Editing a minibinder against an Mpk3-like phosphatase

The target is dual specificity protein phosphatase Mpk3-like isoform X1, from Zerene cesonia.

Target sequence: MGLRSLRISGSGSDDALSSGSSSECEDTHTHVQQDFPIEILPNLFLGNSTNSEDCEALARHNIKYVLNVTPDLPNTFEAEGCGINYLKIPIADHWSQNLAVHFPQAIRFIEEAMSARCGVLVHCVAGVSRSVTVTLAYLMQRHRLSLRDAFELVRSRKTDIAPNFHFMRQLHSFERDLGLHERSAPLSKVLEGLGVREASGAAACGCAPAGVSPDSGIEFDRWSAARDTPQ

Starting binder: QEEEEDEEKKKKIKKAFKKLLKEAKKMLKKVKNPDDRDELIFEALEMFIDFEDEYGLDDEDLYEFYEQFQKVYNELMREEQQ

Here is the predicted structure of the unmutated complex.
Amino acid sequence: MGLRSLRISGSGSDDALSSGSSSECEDTHTHVQQDFPIEILPNLFLGNSTNSEDCEALARHNIKYVLNVTPDLPNTFEAEGCGINYLKIPIADHWSQNLAVHFPQAIRFIEEAMSARCGVLVHCVAGVSRSVTVTLAYLMQRHRLSLRDAFELVRSRKTDIAPNFHFMRQLHSFERDLGLHERSAPLSKVLEGLGVREASGAAACGCAPAGVSPDSGIEFDRWSAARDTPQ
Amino acid sequence: QEEEEDEEKKKKIKKAFKKLLKEAKKMLKKVKNPDDRDELIFEALEMFIDFEDEYGLDDEDLYEFYEQFQKVYNELMREEQQ
Repeated sequence: MGLRSLRISGSGSDDALSSGSSSECEDTHTHVQQDFPIEILPNLFLGNSTNSEDCEALARHNIKYVLNVTPDLPNTFEAEGCGINYLKIPIADHWSQNLAVHFPQAIRFIEEAMSARCGVLVHCVAGVSRSVTVTLAYLMQRHRLSLRDAFELVRSRKTDIAPNFHFMRQLHSFERDLGLHERSAPLSKVLEGLGVREASGAAACGCAPAGVSPDSGIEFDRWSAARDTPQ
Repeated sequence: QEEEEDEEKKKKIKKAFKKLLKEAKKMLKKVKNPDDRDELIFEALEMFIDFEDEYGLDDEDLYEFYEQFQKVYNELMREEQQ
């Protein structure tokens, strides 16, 4: 069964047609949920393998840079003719992988796209772990956001993010290396500082940021491991 | 004699991890309130990192613990949605 070539364009000429008006990004049709990358900041897109294979959608979003955070997915349009610049970071979504050693290279690649005023797609297979991890690292270094603030920003745009635990450990280490550990701010202040608009859900509850949940484990977090060490 | 010390060290580490895992599982019960989820995610992250540092664990030591802890972490992270 030759579904491989069909799978690449399996979301179809029709799907590209129906959801292609990404300039309005707010409404995807149900049959093509997630068929467009999510814009985290102007020109910074987070997506999946399907997004990376859609040449017309990449062109519509002015995406000229694709950061591929997988070992096995090809840089689909790297051949001449599409004018897309690629960086491949061959990391599996697995606890044994060191994604952090690639953060400097990945961040420079994203910054190059920003300087060129082009879109950059940061993608992996599902768009929820590896690509998110790299995006968080960029936000932390470029915009001096704590890991918590960067995480909340990205989650406000793409609610299904779920970096694996090992990558979150690496991001925590990166945060310490950058000296960012103390400046958590309400999401609205973070967005204002970046010059971007809130996602519709950011103020939906009409309450203060998550920190208003007093039973959110203030007592659990910081003492248990350190104080339980028998020395 | 060296084997006895290694065995005793392994027992201490496993005991500390069982305690850590019990604490993390308590956080899952608190996740009934979704507003606390991100706070708990970062708490769980800190707990595991402190455990690693406390015992100087390398990747070979961590595999067994990582496998068990990540299940709790994934539930905190919103594994329920997908």

All structures and binding outcomes here come from computation rather than experiment.

What happens with histidine in place of the binder's Asp36, which has no steady target contact, and serine in place of Phe48, which rests on target Phe165 and Arg169? The variant ranks worse than the start. Ser48 still touches Phe165 and hydrogen-bonds to Arg169, but the binder shifts and its Tyr66 leaves target Trp95 and His166, which may explain the cost.

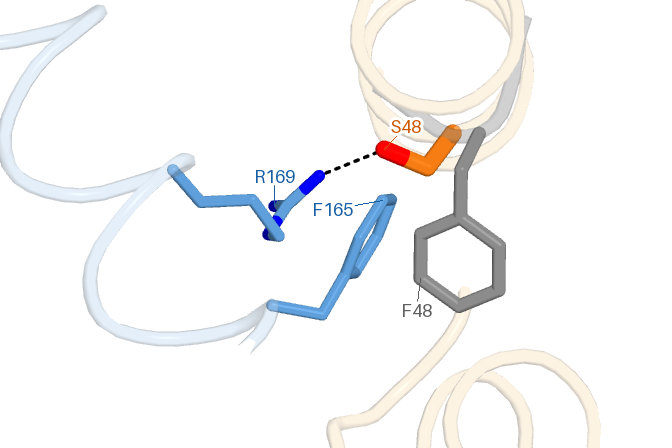
Serine (orange) in place of Phe48 (gray), with target Phe165 and Arg169 (blue). Here and below, any dashes link polar atoms that lie close in one sampled model; only those that persist from model to model count as bonds in the text.

What about glutamate in place of Arg37, near target Arg155, and alanine in place of Phe42, which nestles against target Leu147, Arg148, Phe151 and Met168? Predicted affinity is far lower, and no reliable binding arrangement emerges. Alanine probably leaves that largely nonpolar patch unfilled, though either edit could contribute.

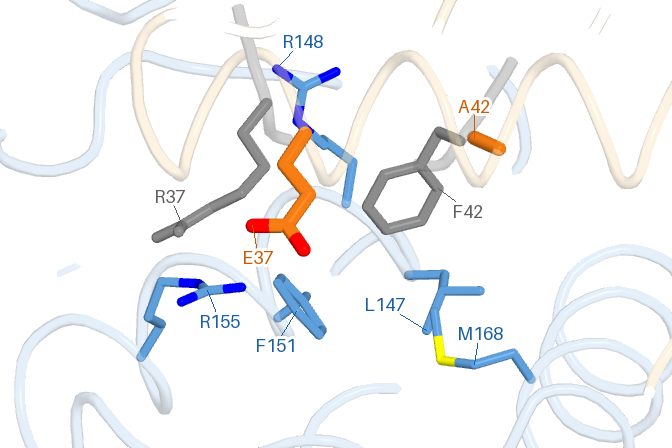
Ala42 and Glu37 overlaid on the earlier pose, with target Leu147, Phe151, Arg155 and Met168.

How does the binder fare with glutamine in place of Glu39, salt-bridged to target Arg148, and glycine in place of Phe48, on target Phe165 and Arg169? The pair is predicted to be harmless, and the start remains the running best. Gln39 hydrogen-bonds to Arg148, while Gly48 only grazes Phe165. Binder Phe65 and Gln70 shift onto that ring, perhaps compensating.

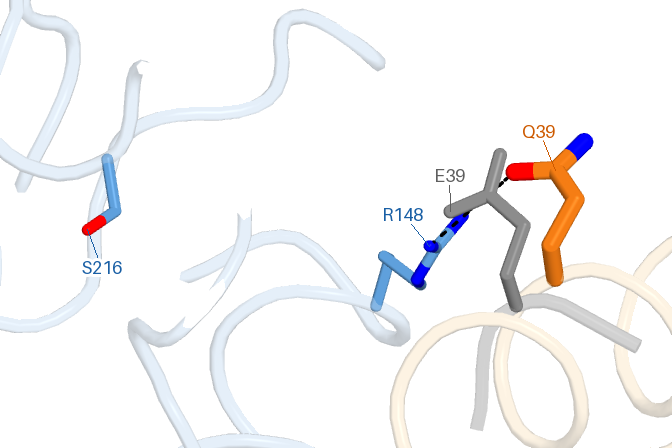
Glutamine in place of Glu39, with target Arg148 and Ser216.

What follows from lysine in place of Asp35, which lacks a steady partner, and methionine in place of Phe69, on target Phe165? Predicted affinity is higher, and both edits enter the running best. Met69 keeps the contact, and its flexibility may let the binder settle differently. Binder Glu67 now meets target Trp95, while binder Gln70 touches target Asn164 and hydrogen-bonds to the Phe165 backbone. Neither edit can be credited alone.

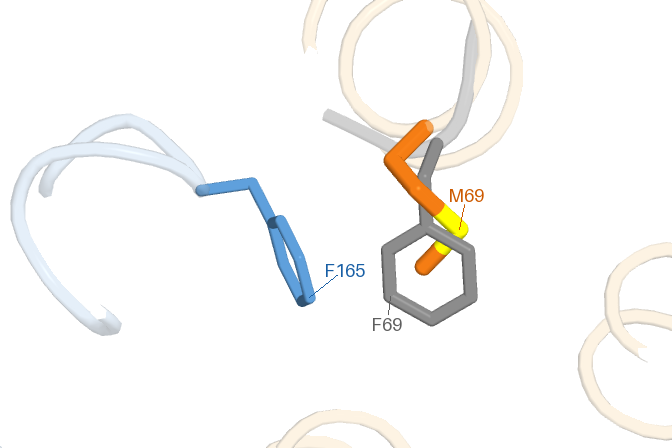
Methionine in place of Phe69, with target Phe165.

What of phenylalanine in place of Tyr66, now against target Trp95, Phe165, His166 and Arg169, and tryptophan in place of Met77, now without steady contact? This variant ranks better, and both edits carry forward. Phe66 keeps the same partners, Trp77 reaches target Ala162, and binder Glu46 and Asp59 gain salt bridges to target Arg148 and Arg169, respectively. Added nonpolar contact and charge pairing may both contribute.

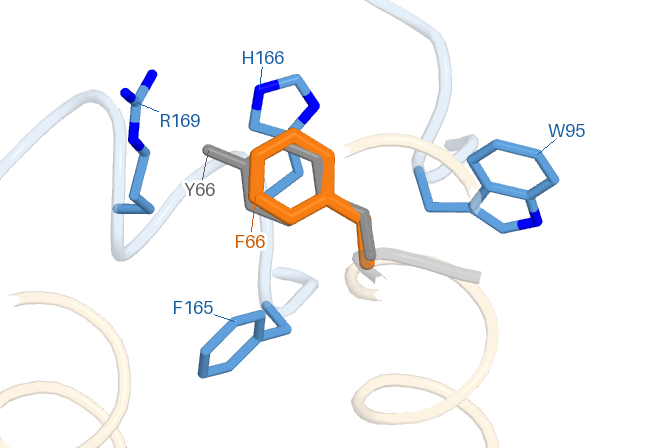
Phenylalanine in place of Tyr66, with target Trp95, Phe165, His166 and Arg169.

How does the ranking respond to valine in place of Ile49, on target His172, and arginine in place of Tyr73, on target Phe165? The variant ranks worse than the running best. The binder docks differently, with Val49 on target Arg169 and Arg73 on target Phe151. A charged chain may be a poor substitute for the ring beside Phe165.

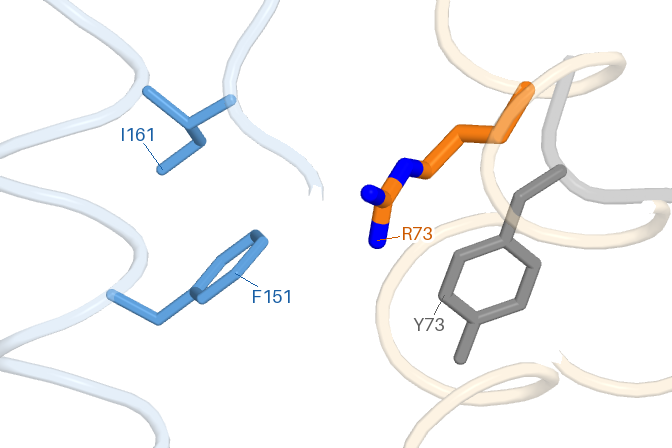
Arginine in place of Tyr73, with target Phe151 and Ile161.

What if arginine in place of Tyr73 comes instead with methionine in place of Phe42, which covers the patch around target Phe151? Predicted affinity is lower. Met42 keeps the same partners, but the pose changes, and Arg73 hydrogen-bonds to the backbone of target Thr159 while lying against target Arg155. Repulsion between the arginines may add to the cost.

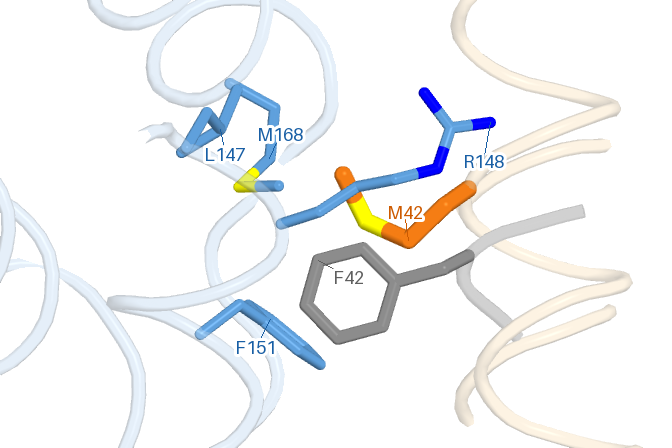
Methionine in place of Phe42, with target Leu147, Arg148, Phe151 and Met168.

What comes of glutamine in place of Glu39, paired with target Arg148, and asparagine in place of Phe42, on that same patch? The edits are predicted to be very harmful, and the binder cannot be placed with confidence. Since Gln39 is tolerated in an earlier variant, the likelier cause is small, polar asparagine facing a nonpolar surface.

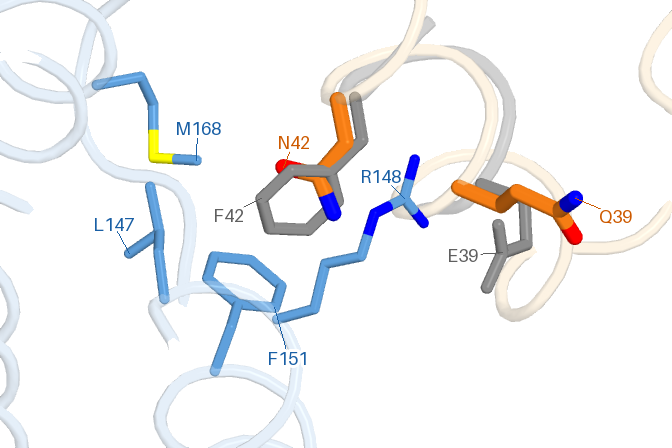
Asn42 and Gln39 overlaid on the earlier pose, with target Leu147, Arg148, Phe151 and Met168.

What about lysine in place of Glu52, salt-bridged to target Arg169, and glutamate in place of Leu62, which just brushes that arginine? The variant ranks far worse. Glu62 forms its own bridge to Arg169, but Lys52 finds no steady partner, binder Asp59 loses its bridge, and binder Phe48 and Phe66 lose aromatic contacts. Where the negative charge sits seems to matter.

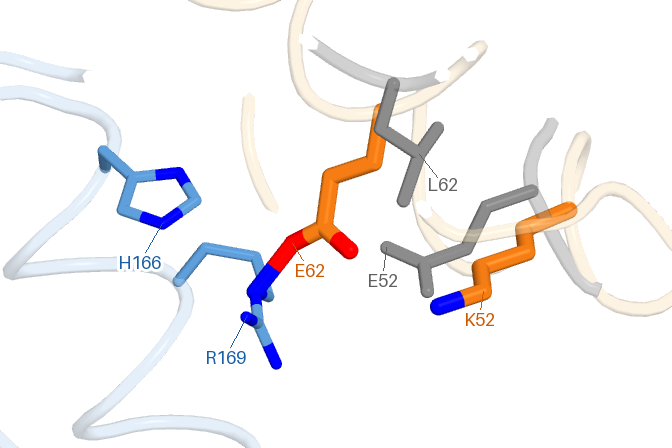
Glu62 and Lys52 replacing leucine and glutamate, with target His166 and Arg169.

What is the effect of methionine in place of Leu45, on target Phe165, Met168 and Arg169, and isoleucine in place of Leu62, at the edge of Arg169? Predicted affinity is about the same, so the running best stands. Met45 keeps those partners and adds target His172, while Ile62 stays marginal. Similar size and nonpolar character probably explain the tolerance.

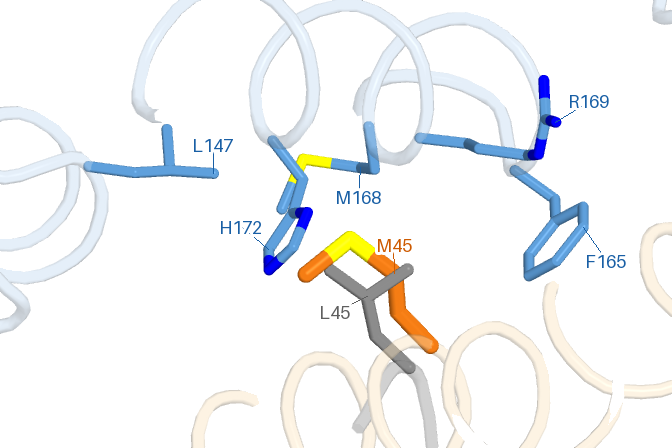
Methionine in place of Leu45, with target Phe165, Met168, Arg169 and His172.

How about isoleucine in place of Phe48, on target Phe165, and threonine in place of Phe66, on target Trp95, Phe165, His166 and Arg169? The pair is predicted to be harmful. Ile48 touches Phe165 and Arg169, and Thr66 keeps every partner except Trp95 as the binder shifts. Threonine may be too short to span this site.

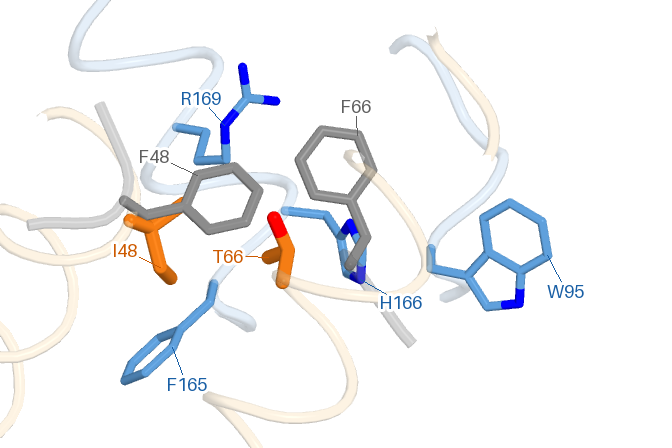
Thr66 and Ile48 replacing phenylalanines, with target Trp95, Phe165, His166 and Arg169.

What results from serine in place of Asp50, which has no steady partner, and leucine in place of Glu52, paired with target Arg169? The variant ranks worse. Ser50 stays unengaged, Leu52 hardly reaches Arg169, and binder Asp53 loses its salt bridge to target Arg176. Lost charge pairing is the likely reason.

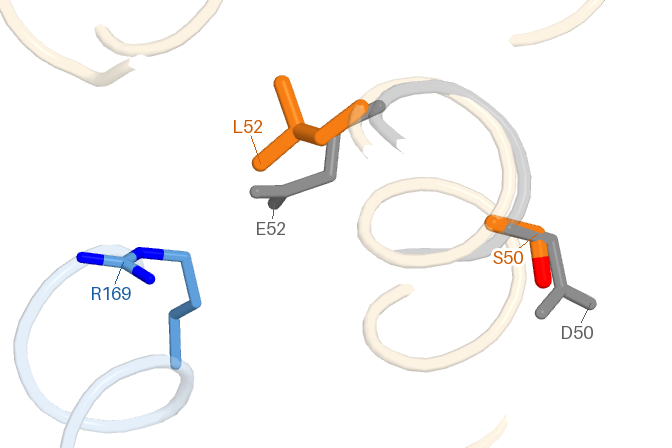
Leu52 and Ser50 replacing glutamate and aspartate, with target Arg169.

What happens with tyrosine in place of Phe66, on target Trp95, Phe165, His166 and Arg169, and leucine in place of Trp77, on target Ala162? Predicted affinity is lower. In a shifted pose, Tyr66 holds only His166 and Arg169, and Leu77 makes no lasting contact. The added hydroxyl, the smaller side chain at 77, or both could be responsible.

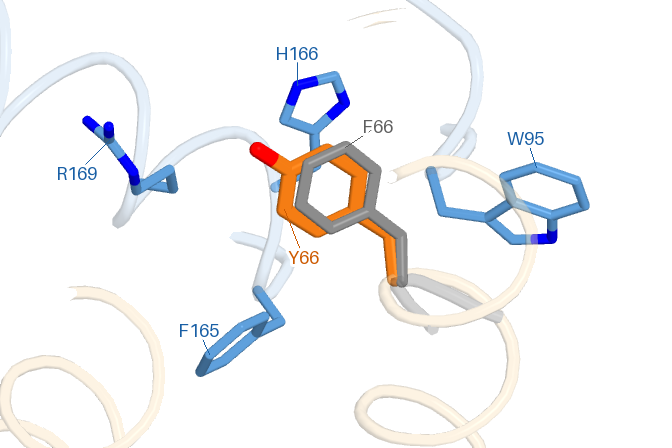
Tyrosine in place of Phe66, with target Trp95, Phe165, His166 and Arg169.

What of tyrosine in place of Phe48, on target Phe165, and proline in place of Asp53, bridged to target Arg176? This variant ranks far worse. Tyr48 moves onto target Arg169, binder Tyr73 also leaves Phe165, and Pro53 has no steady partner. Proline removes a charge and, lacking a backbone amide hydrogen, may disturb the binder's second helix.

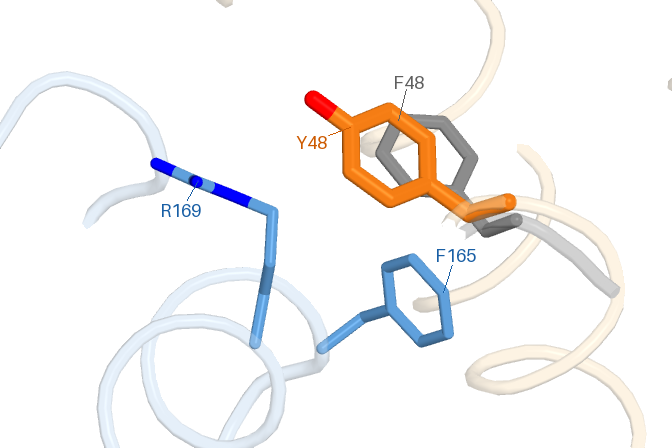
Tyrosine in place of Phe48, with target Phe165 and Arg169.

How does the binder fare with leucine in place of Glu43, which skims target Arg148, and isoleucine in place of Gln70, which touches target Asn164 and hydrogen-bonds to the Phe165 backbone? Predicted affinity is much lower. The binder shifts, with Leu43 on target Phe220 and Ile70 on target Trp95. Isoleucine's side chain cannot make that hydrogen bond, plausibly part of the loss.

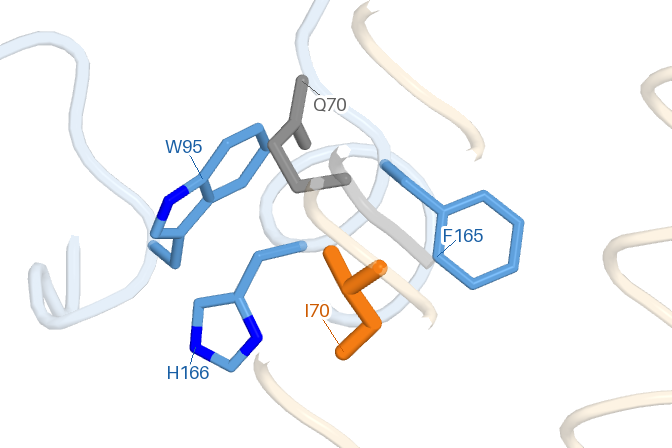
Isoleucine in place of Gln70, with target Trp95, Phe165 and His166.

What follows from glutamate in place of Arg37, near the like-charged target Arg155, and tyrosine in place of the unengaged Asp50? The pair is predicted to be very harmful. Glu37 merely grazes target Ser5, Tyr50 finds no steady partner, and binder Glu46 and Asp53 lose their salt bridges as the pose shifts. The edited residues' own contacts do not explain so large a drop.

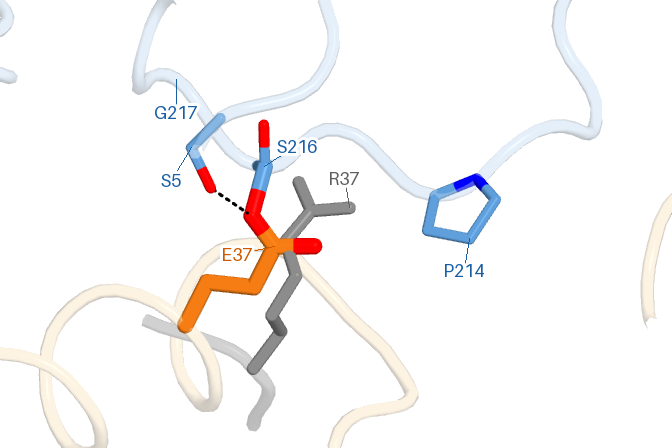
Glutamate in place of Arg37, with target Ser5, Pro214, Ser216 and Gly217.

What about serine in place of Phe42, on the patch around target Phe151, and alanine in place of Glu52, paired with target Arg169? The variant ranks far worse, with no trustworthy pose. Removing a large nonpolar side chain and a salt bridge together probably leaves the second helix too little grip.

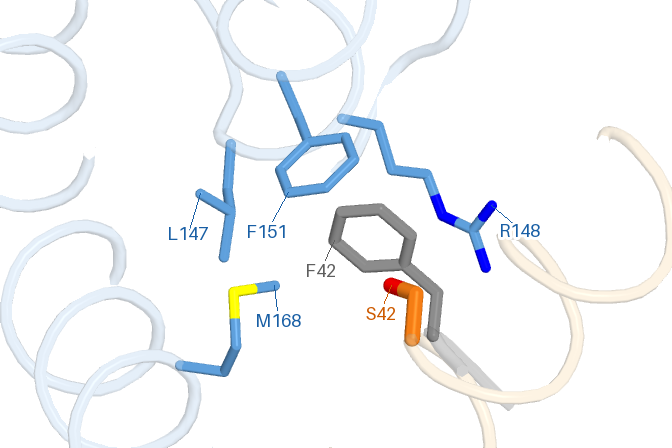
Serine in place of Phe42, overlaid on the earlier pose, with target Leu147, Arg148, Phe151 and Met168.

The best design overall carries Lys35, Phe66, Met69 and Trp77. It ranks far better than the start, and its interface is confidently predicted.

Final binder: QEEEEDEEKKKKIKKAFKKLLKEAKKMLKKVKNPKDRDELIFEALEMFIDFEDEYGLDDEDLYEFFEQMQKVYNELWREEQQ

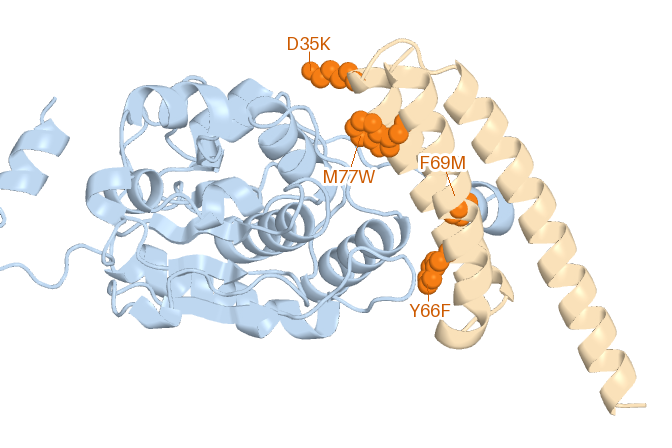
The final complex, with the target pale blue, the binder pale orange and the changed side chains as orange spheres.

The predictions favor a nonpolar core bordered by acidic residues, although paired edits leave individual roles inferred. The core wants phenylalanine at binder position 42 against target Leu147, Phe151 and Met168, leucine or methionine at 45, and phenylalanine at 66 spanning target Trp95 and Phe165. Binder Met69 and Tyr73 also cover Phe165, binder Gln70 hydrogen-bonds to its backbone, and binder Trp77 reaches target Ala162. Around the edge, binder acids pair with target arginines: Asp38 with Arg155, Glu39 and Glu46 with Arg148, Glu52 and Asp59 with Arg169, and Asp53 with Arg176.

The predictions disfavor variants with small or polar residues at binder position 42, no acid at 52, proline at 53, isoleucine at 70 or arginine at 73. They also disfavor both variants with glutamate at 37, so a nearby target arginine does not by itself justify adding an acid.